# Minibinder edits against a Streptomyces DUF5753 domain-containing protein

A methionine near the end of a helix distinguishes this site on the DUF5753 domain-containing protein from Streptomyces. Nonpolar residues line that helix, and charged loops lie nearby. All structures and effects on binding described here came from a predictive model, not from experiments.

Target sequence: MRGLAGFYECDDSQLIEALVEMAAPRPKGWWEEYRGAMPPTALDLAELEHPAAYARVFEMVHIPGVLQPGDHARAASLFVAPSLPEEDRETRVAFRMRRQHVIALGTPYDVIIHEAALRMRVGGSKIARTQLDHLLQASGRESVTIRVIPFAAEGFAGEGFPLQYVGGVAPQLDTVQIDTPHGAEFIDATARLNRYRTLSESIDKAALPQEASLDLIRRIAQDL

Starting binder sequence: MSERLFEQLQELYREYEARYRELKEQHRRNGGSDSEEHEYEIRRFERLLRRVPRLLEELAEEMR

The predicted pose of the binder on its target:
């Protein structure tokens, strides 16, 4: 009680320090180079990811963007935005490649991918095989965990759409990002975050352990 | 402990608000013709000013 050590290990001082740091003068992030060329919410996502303490990602029909080689990202863009001019498409691919520096920096990523996404032949068999090999290579990083929900799973209480839970530098600054037809949404109200924490637990229980997940990825890649 | 955090957040919010007003005042004086760095700073503080009132509200609920 007499000393202040231990009392200031609580969330309170962590939150204040984080908010002070967020307001401190700093250079513009690399995503600002793309303002005007990329949707504002894409820049917001890059800004959210940059200082993240960790991320938990769930994908059903897509591969997480931070784990996509350029050929896959380009092929996926053709599917998602078929009318996009070629120059704008290459800008989006370049942006996605630059987002991946968070993986190189060692940000912890806990990724769960549904088997459906692994079996989609985005860009054809060769590009799809390269994507799966890339996942296997990424899983060799200590900071990256990749698990799979198989089609054999007897169901789970997920919301049926992808999400990204981004750990803030303090727990009160956690944010969920989801994609919608009208753009990315960012959710940070505590009551809503608690629902996504519960959802993430359900998704986690449905996923195979990492070793079995990587074996399934290898088998799918062999069949391409 | 919660009262101390609440007071710290209020003080921080006032500092952010003061800085934001200064940035917006300069923007208005310049007819909206500011550097990219200045516009970036405005966006940063807009985000902070949206986030802190929610944190204060949630903390006040816990203190009830």
């Amino acid at each position: 009680m007499r000393g202040l050590a231990g009392f200031y290990e609580c969330d309170d001082s962590q939150l204040i320090e984080a908010l002070v740091e967020m307001a401190a003068p700093r250079p513009k992030g690399w995503w600002e180079e793309y303002r005007g060329a990329m949707p504002p919410t894409a820049l917001d996502l890059a800004e959210l990811e940059h200082p993240a303490a960790y991320a938990r990602v769930f994908e059903m029909v897509h591969i997480p963007g931070v784990l996509q080689p350029g050929d896959h990202a380009r092929a996926a863009s053709l599917f998602v935005a078929p009318s996009l001019p070629e120059e704008d498409r290459e800008t989006r691919v370049a942006f996605r490649m630059r987002r991946q520096h968070v993986i190189a920096l060692g940000t912890p990523y806990d990724v769960i991918i549904h088997e459906a996404a692994l079996r989609m032949r985005v860009g054809g068999s060769k590009i799809a095989r390269t994507q799966l090999d890339h996942l296997l290579q990424a899983s060799g990083r200590e900071s990256v965990t990749i698990r799979v929900i198989p089609f054999a799973a007897e169901g789970f209480a997920g919301e049926g759409f992808p999400l990204q839970y981004v750990g803030g530098v303090a727990p009160q600054l956690d944010t969920v990002q989801i994609d919608t037809p009208h753009g990315a949404e960012f959710i940070d109200a505590t009551a809503r975050l608690n629902r996504y924490r519960t959802l993430s637990e359900s998704i986690d229980k449905a996923a195979l352990p990492q070793e079995a997940s990587l074996d399934l990825i290898r088998r799918i890649a062999q069949d391409l | 402990m919660s009262e101390r955090l609440f007071e710290q957040l209020q003080e921080l919010y006032r500092e952010y608000e003061a800085r934001y007003r200064e940035l917006k005042e300069q923007h208005r004086r310049n007819g909206g013709s500011d550097s990219e760095e200045h516009e970036y700073e405005i966006r940063r503080f807009e985000r902070l000013l949206r986030r802190v009132p929610r944190l204060l509200e949630e903390l006040a609920e816990e203190m009830r």

The 64-residue binder had two helices joined by a loop. Helix 1 lay against target Ile16, Leu19 and Ala23, while helix 2 ran from target Glu32 past Met22 to Asp188 and Thr190. Each trial edited the binder and was compared with the baseline, the best design up to that point.

## Trial 1: Glu36→Ala + Arg51→Lys

Glu36→Ala + Arg51→Lys was predicted to be harmless but no improvement, and the baseline stood. Alanine in the binder's loop gave up a salt bridge to target Lys28. In helix 2, Lys51 lost arginine's hydrogen bonds to the backbone of target residues 172–174, but kept the salt bridge to Asp188 and packed against Met22 and Leu173. The lost bonds seemed dispensable.

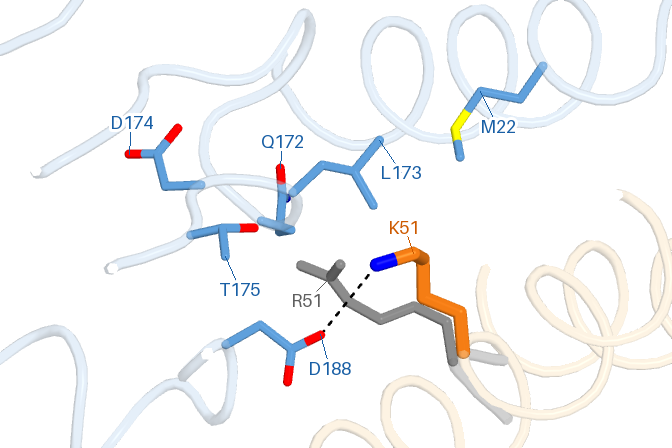
Arg51→Lys near target Met22, Leu173 and Asp188, with the old side chain gray, the new one orange and target residues blue. Each close-up shows one of several predicted models, with close polar atoms joined by dashes; a bond that most other predictions lack is treated as absent in the text.

## Trial 2: Glu37→Gln + Arg43→Pro + Arg44→Asp

Glu37→Gln + Arg43→Pro + Arg44→Asp was predicted to be very harmful, leaving no reliable binding pose. Binder Arg43 had formed a salt bridge with target Glu32, and Arg44 had donated hydrogen bonds to the target backbone at residues 22–24, which aspartate cannot do. Proline may also have disrupted helix 2. Binder Glu37 had made no lasting contact.

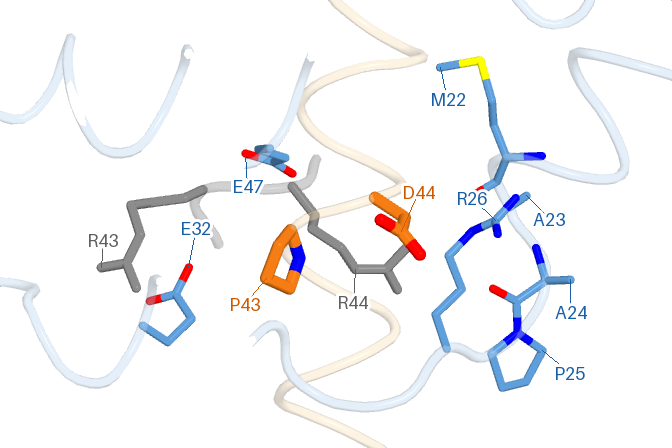
Arg43→Pro and Arg44→Asp near target Met22, Ala23, Ala24 and Glu32.

## Trial 3: Tyr40→Phe + Arg44→Asn

With Tyr40→Phe + Arg44→Asn, the predicted effect was neutral, and neither edit was kept. Binder Phe40 still lay against target Lys28 and Glu32 and added Arg26. Asn44 touched target Ala23 but made none of arginine's backbone hydrogen bonds. Removing a positive charge beside target Arg26 may have offset that loss.

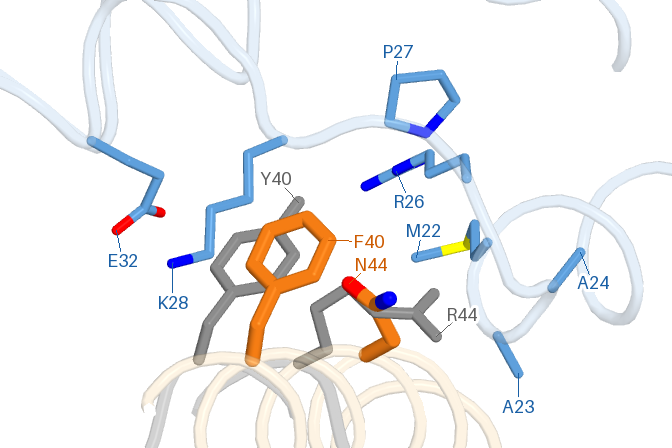
Tyr40→Phe and Arg44→Asn near target Ala23, Arg26, Lys28 and Glu32.

## Trial 4: Leu5→Tyr + Arg47→Gly

Leu5→Tyr + Arg47→Gly was predicted to be harmful. In helix 1, tyrosine covered target Asp12 and Ile16 as leucine had. Glycine, however, removed binder Arg47's salt bridges to target Asp44 and Glu47 and tends to loosen helices, making it the likelier cause.

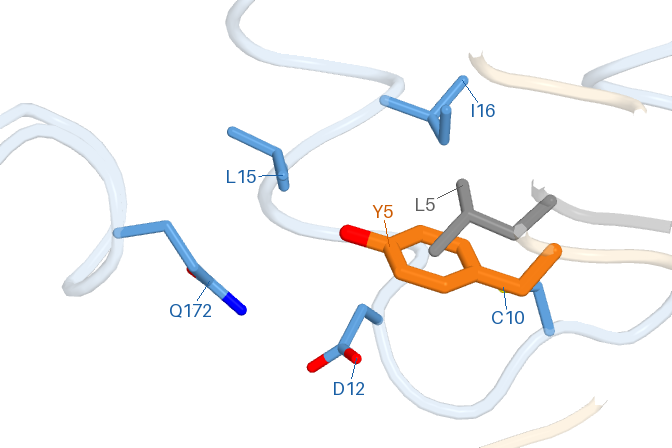
Leu5→Tyr beside target Asp12, Leu15 and Ile16.

## Trial 5: Glu37→Asp + Arg51→Lys + Arg54→Glu

Glu37→Asp + Arg51→Lys + Arg54→Glu was predicted to be helpful and became the baseline. The pose shifted, and Asp37 in the binder's loop took over the salt bridge to target Lys28 from Glu36. Binder Lys51 hydrogen-bonded to target Thr190 and the backbones of Gln172 and Asp188. At position 54, glutamate traded a salt bridge with target Asp188 for hydrogen bonds to the backbone and side chain of Thr190, both natural donors to a carboxylate. No single edit could be credited.

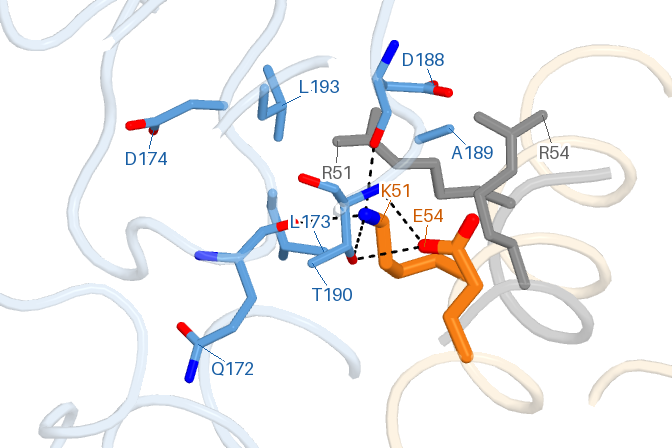
Arg51→Lys and Arg54→Glu near target Gln172, Asp188 and Thr190.

## Trial 6: Tyr16→Ile + Glu54→Phe

For Tyr16→Ile + Glu54→Phe, the prediction was strongly harmful. Binder Ile16 retained contact with target Ala23 but lost tyrosine's packing and hydrogen bond with Leu19. Phe54 rested on target Ala189, its ring unable to replace the hydrogen bonds to Thr190. Both binder helices thus appeared to lose support.

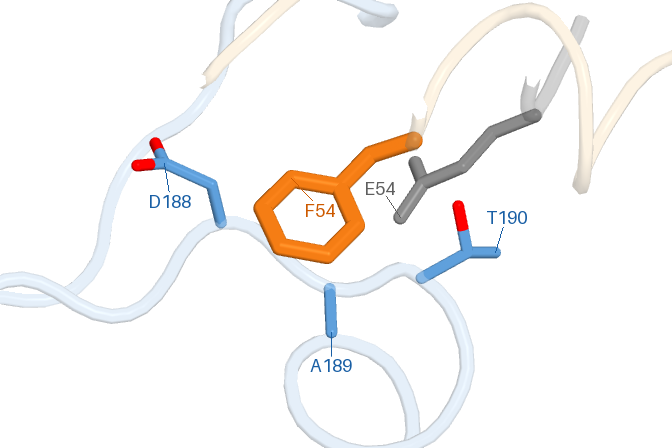
Glu54→Phe beside target Asp188, Ala189 and Thr190.

## Trial 7: Glu15→Asp + Tyr16→Phe + Glu36→Tyr

Glu15→Asp + Tyr16→Phe + Glu36→Tyr proved helpful in the prediction, and all three were carried forward. Binder Phe16 lost the hydrogen bond to target Leu19 but still covered Leu19 and Ala23, suggesting that the ring mattered more than the hydroxyl. Tyr36 lay against target Arg35 as glutamate had, and position 15 remained without steady contact. These small changes did not clearly explain the gain.

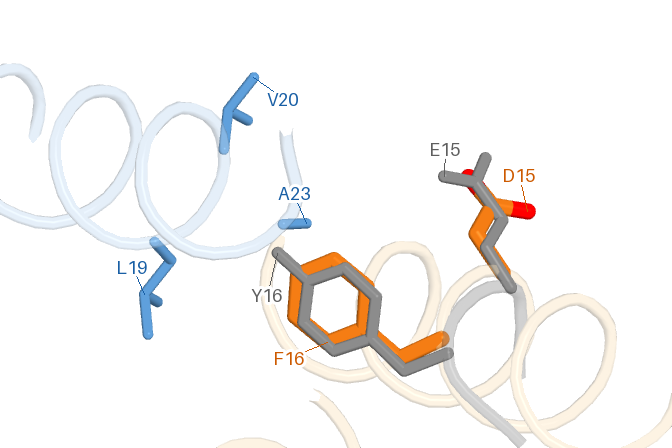
Glu15→Asp and Tyr16→Phe, with target Leu19, Val20 and Ala23.

## Trial 8: Arg44→Tyr + Arg47→Lys + Arg50→Lys

Arg44→Tyr + Arg47→Lys + Arg50→Lys was predicted to be markedly harmful, and the pose moved. In the baseline, binder Arg47 touched target Met22, hydrogen-bonded to Leu173 and Thr175, and paired with Asp188. Lys47 turned instead to target Asp44 and Glu47, while Lys50 lost its own Asp188 salt bridge. Tyr44 packed against the target without arginine's backbone bonds to Met22 and Ala24. Keeping the charge at 47 and 50 did not preserve their contacts, perhaps because lysine lacks arginine's broad hydrogen-bonding head.

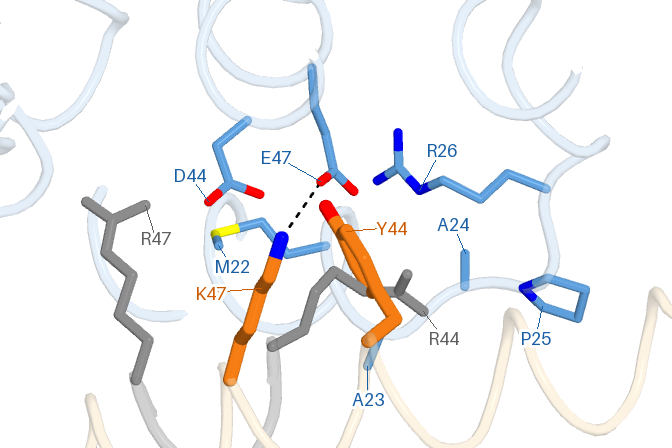
Arg44→Tyr and Arg47→Lys near target Met22, Arg26, Asp44 and Glu47.

## Trial 9: Phe45→Ala + Leu48→Ile

Phe45→Ala + Leu48→Ile was predicted to be very harmful. Alanine in helix 2 no longer reached target Ala23. Binder Ile48 kept leucine's partners, target Leu19, Met22 and Ala23, but Phe16 lost contact with Leu19. A cavity left by the ring, or isoleucine's branching close to the backbone, may have unsettled this nonpolar cluster.

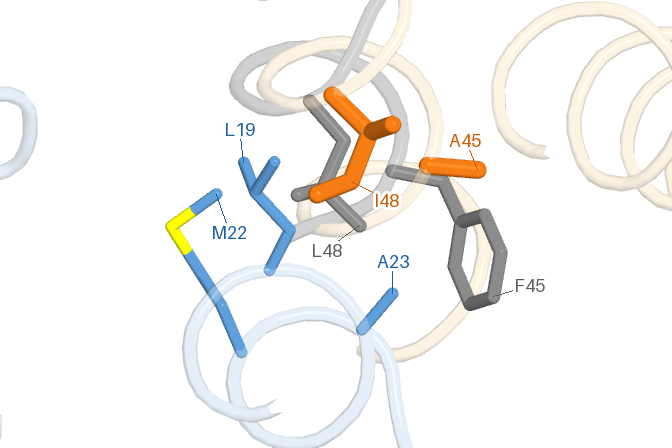
Phe45→Ala and Leu48→Ile against target Leu19, Met22 and Ala23.

## Trial 10: Arg43→Ser + Arg44→Tyr + Glu54→Arg

Arg43→Ser + Arg44→Tyr + Glu54→Arg came out as severely harmful in the model, with a shifted pose. Binder Ser43 lost the salt bridge to target Asp44, and Arg54 left Thr190 for Asp188. Tyr44 hydrogen-bonded to target Met22 and Arg26 but no longer to Ala24. The new bonds apparently did not make up for those lost.

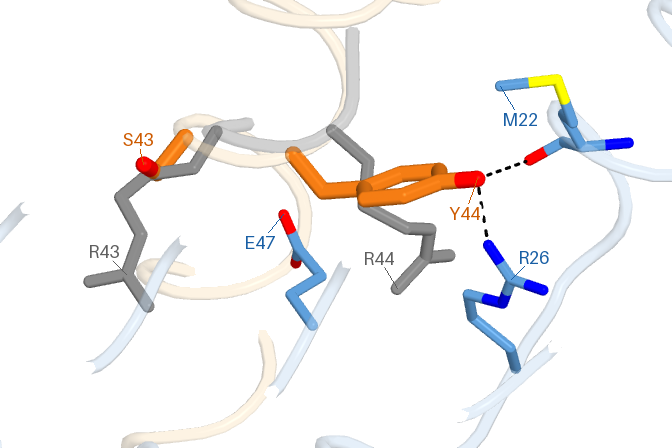
Arg43→Ser and Arg44→Tyr near target Met22, Arg26 and Glu47, with the old binder superimposed on the new pose.

## Trial 11: Gln8→Asn + Leu48→Ile + Glu54→Asp

Gln8→Asn + Leu48→Ile + Glu54→Asp, though chemically conservative, was predicted to be highly harmful. The shorter Asn8 in helix 1 only grazed target Ile16, and binder Ile48 lost contact with Leu19. Asp54 kept the hydrogen bonds to target Thr190, so poorer packing was a plausible cause, especially as Ile48 had also featured in trial 9.

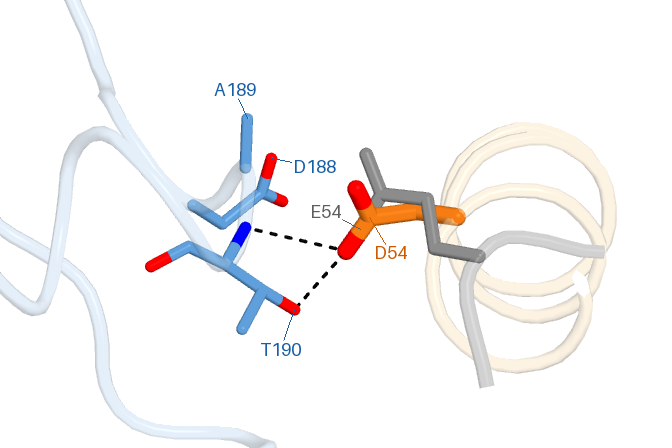
Glu54→Asp beside target Asp188, Ala189 and Thr190.

## Trial 12: Leu5→His + Tyr36→Phe + Val52→Trp

Leu5→His + Tyr36→Phe + Val52→Trp was predicted to be very harmful and yielded no dependable pose. Binder Leu5 had packed against target Asp12 and Ile16, Tyr36 against Arg35, and Val52 only faintly against Leu19. Histidine may have been too polar or tryptophan too bulky, but neither idea could be checked without a pose.

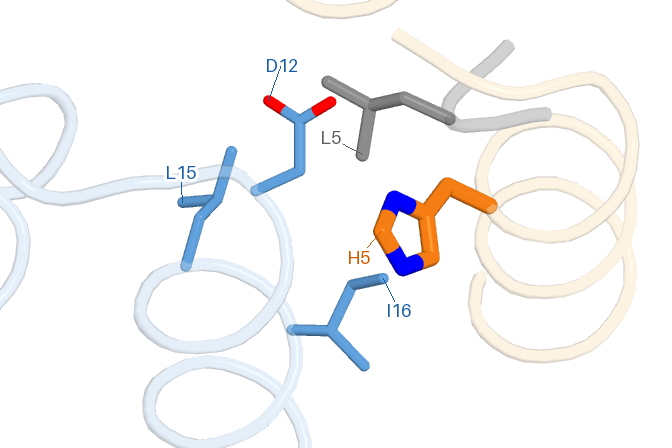
Leu5→His beside target Asp12, Leu15 and Ile16.

## Trial 13: Gln8→Glu + Glu54→Tyr

For Gln8→Glu + Glu54→Tyr, the predicted effect was strongly harmful. The pose shifted, and binder Glu8 scarcely reached the nonpolar target Ile16. Tyr54 lay on target Asp188 and Ala189 without glutamate's bonds to Thr190. As in trial 6, a ring seemed a poor substitute for the carboxylate.

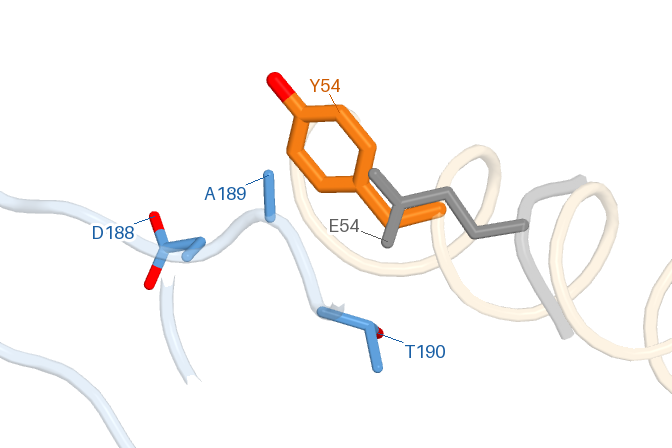
Glu54→Tyr near target Asp188, Ala189 and Thr190.

## Trial 14: Tyr40→Ser + Arg44→Asn

Tyr40→Ser + Arg44→Asn was predicted to be helpful and became the baseline. Serine gave up tyrosine's contacts with target Trp31, Glu32 and Arg35 and hydrogen-bonded to Glu47. Binder Asn44 kept a backbone bond to target Met22 without placing a positive charge beside Arg26. In the binder's loop, Ser33 and Ser35 gained backbone hydrogen bonds with target Lys28, and Tyr36 moved onto Pro25. Asn44 had brought no gain alongside Phe40 on an earlier baseline, so shrinking both side chains may have let the loop settle closer.

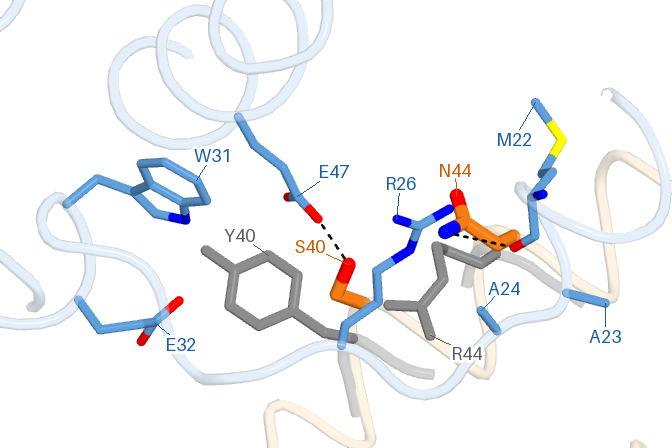
Tyr40→Ser and Arg44→Asn near target Met22, Arg26, Trp31 and Glu47.

## Trial 15: Ser35→Gln + Asn44→Leu

Ser35→Gln + Asn44→Leu was predicted to be harmful. Binder Leu44 still touched target Met22 but could not hydrogen-bond to its backbone. Binder positions 33 and 35 lost their bonds to target Lys28, and Tyr36 left Pro25, suggesting that the loop had pulled away.

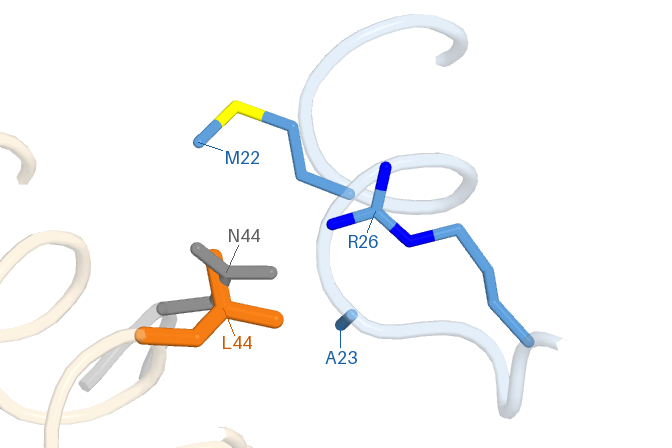
Asn44→Leu beside target Met22, Ala23 and Arg26.

## The final design and what the target favors

The best design came from trial 14. It was predicted to be far better than the start, with a confidently modelled interface, and carried Glu15→Asp + Tyr16→Phe + Glu36→Tyr + Glu37→Asp + Tyr40→Ser + Arg44→Asn + Arg51→Lys + Arg54→Glu.

Final binder sequence: MSERLFEQLQELYRDFEARYRELKEQHRRNGGSDSYDHESEIRNFERLLRKVPELLEELAEEMR

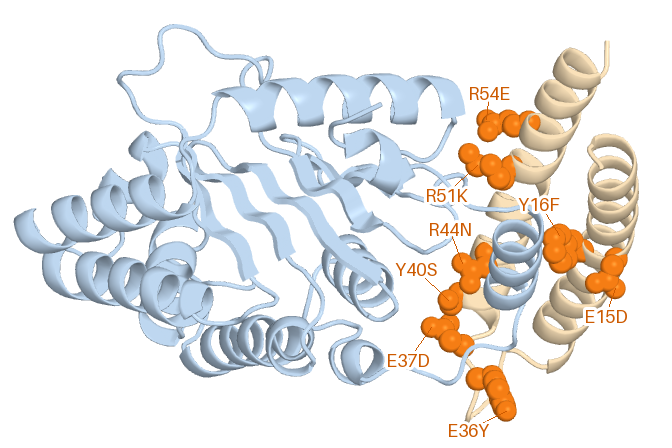
The final complex, with the target pale blue, the binder pale orange and side chains that differ from the start as orange spheres.

Because edits came in groups, preferences at single positions remained inferences. The predictions favored nonpolar cover for the target helix from Ile16 to Ala23, supplied by binder Leu5, Leu12, Phe16, Phe45 and Leu48, with Gln8 alongside. Small polar residues at binder positions 40 and 44 suited the approach of its loop to target Pro25–Lys28. Binder Arg43 paired with target Asp44 and Glu47, and Arg47 and Arg50 with Asp188, while Lys51 and Glu54 hydrogen-bonded to Thr190.

The predictions disfavored combinations that put isoleucine at binder position 16 or 48, removed the ring at 45, replaced arginine at 43, 47 or 50, introduced tyrosine, leucine or aspartate at 44, or exchanged Glu54, particularly for a residue that left target Thr190.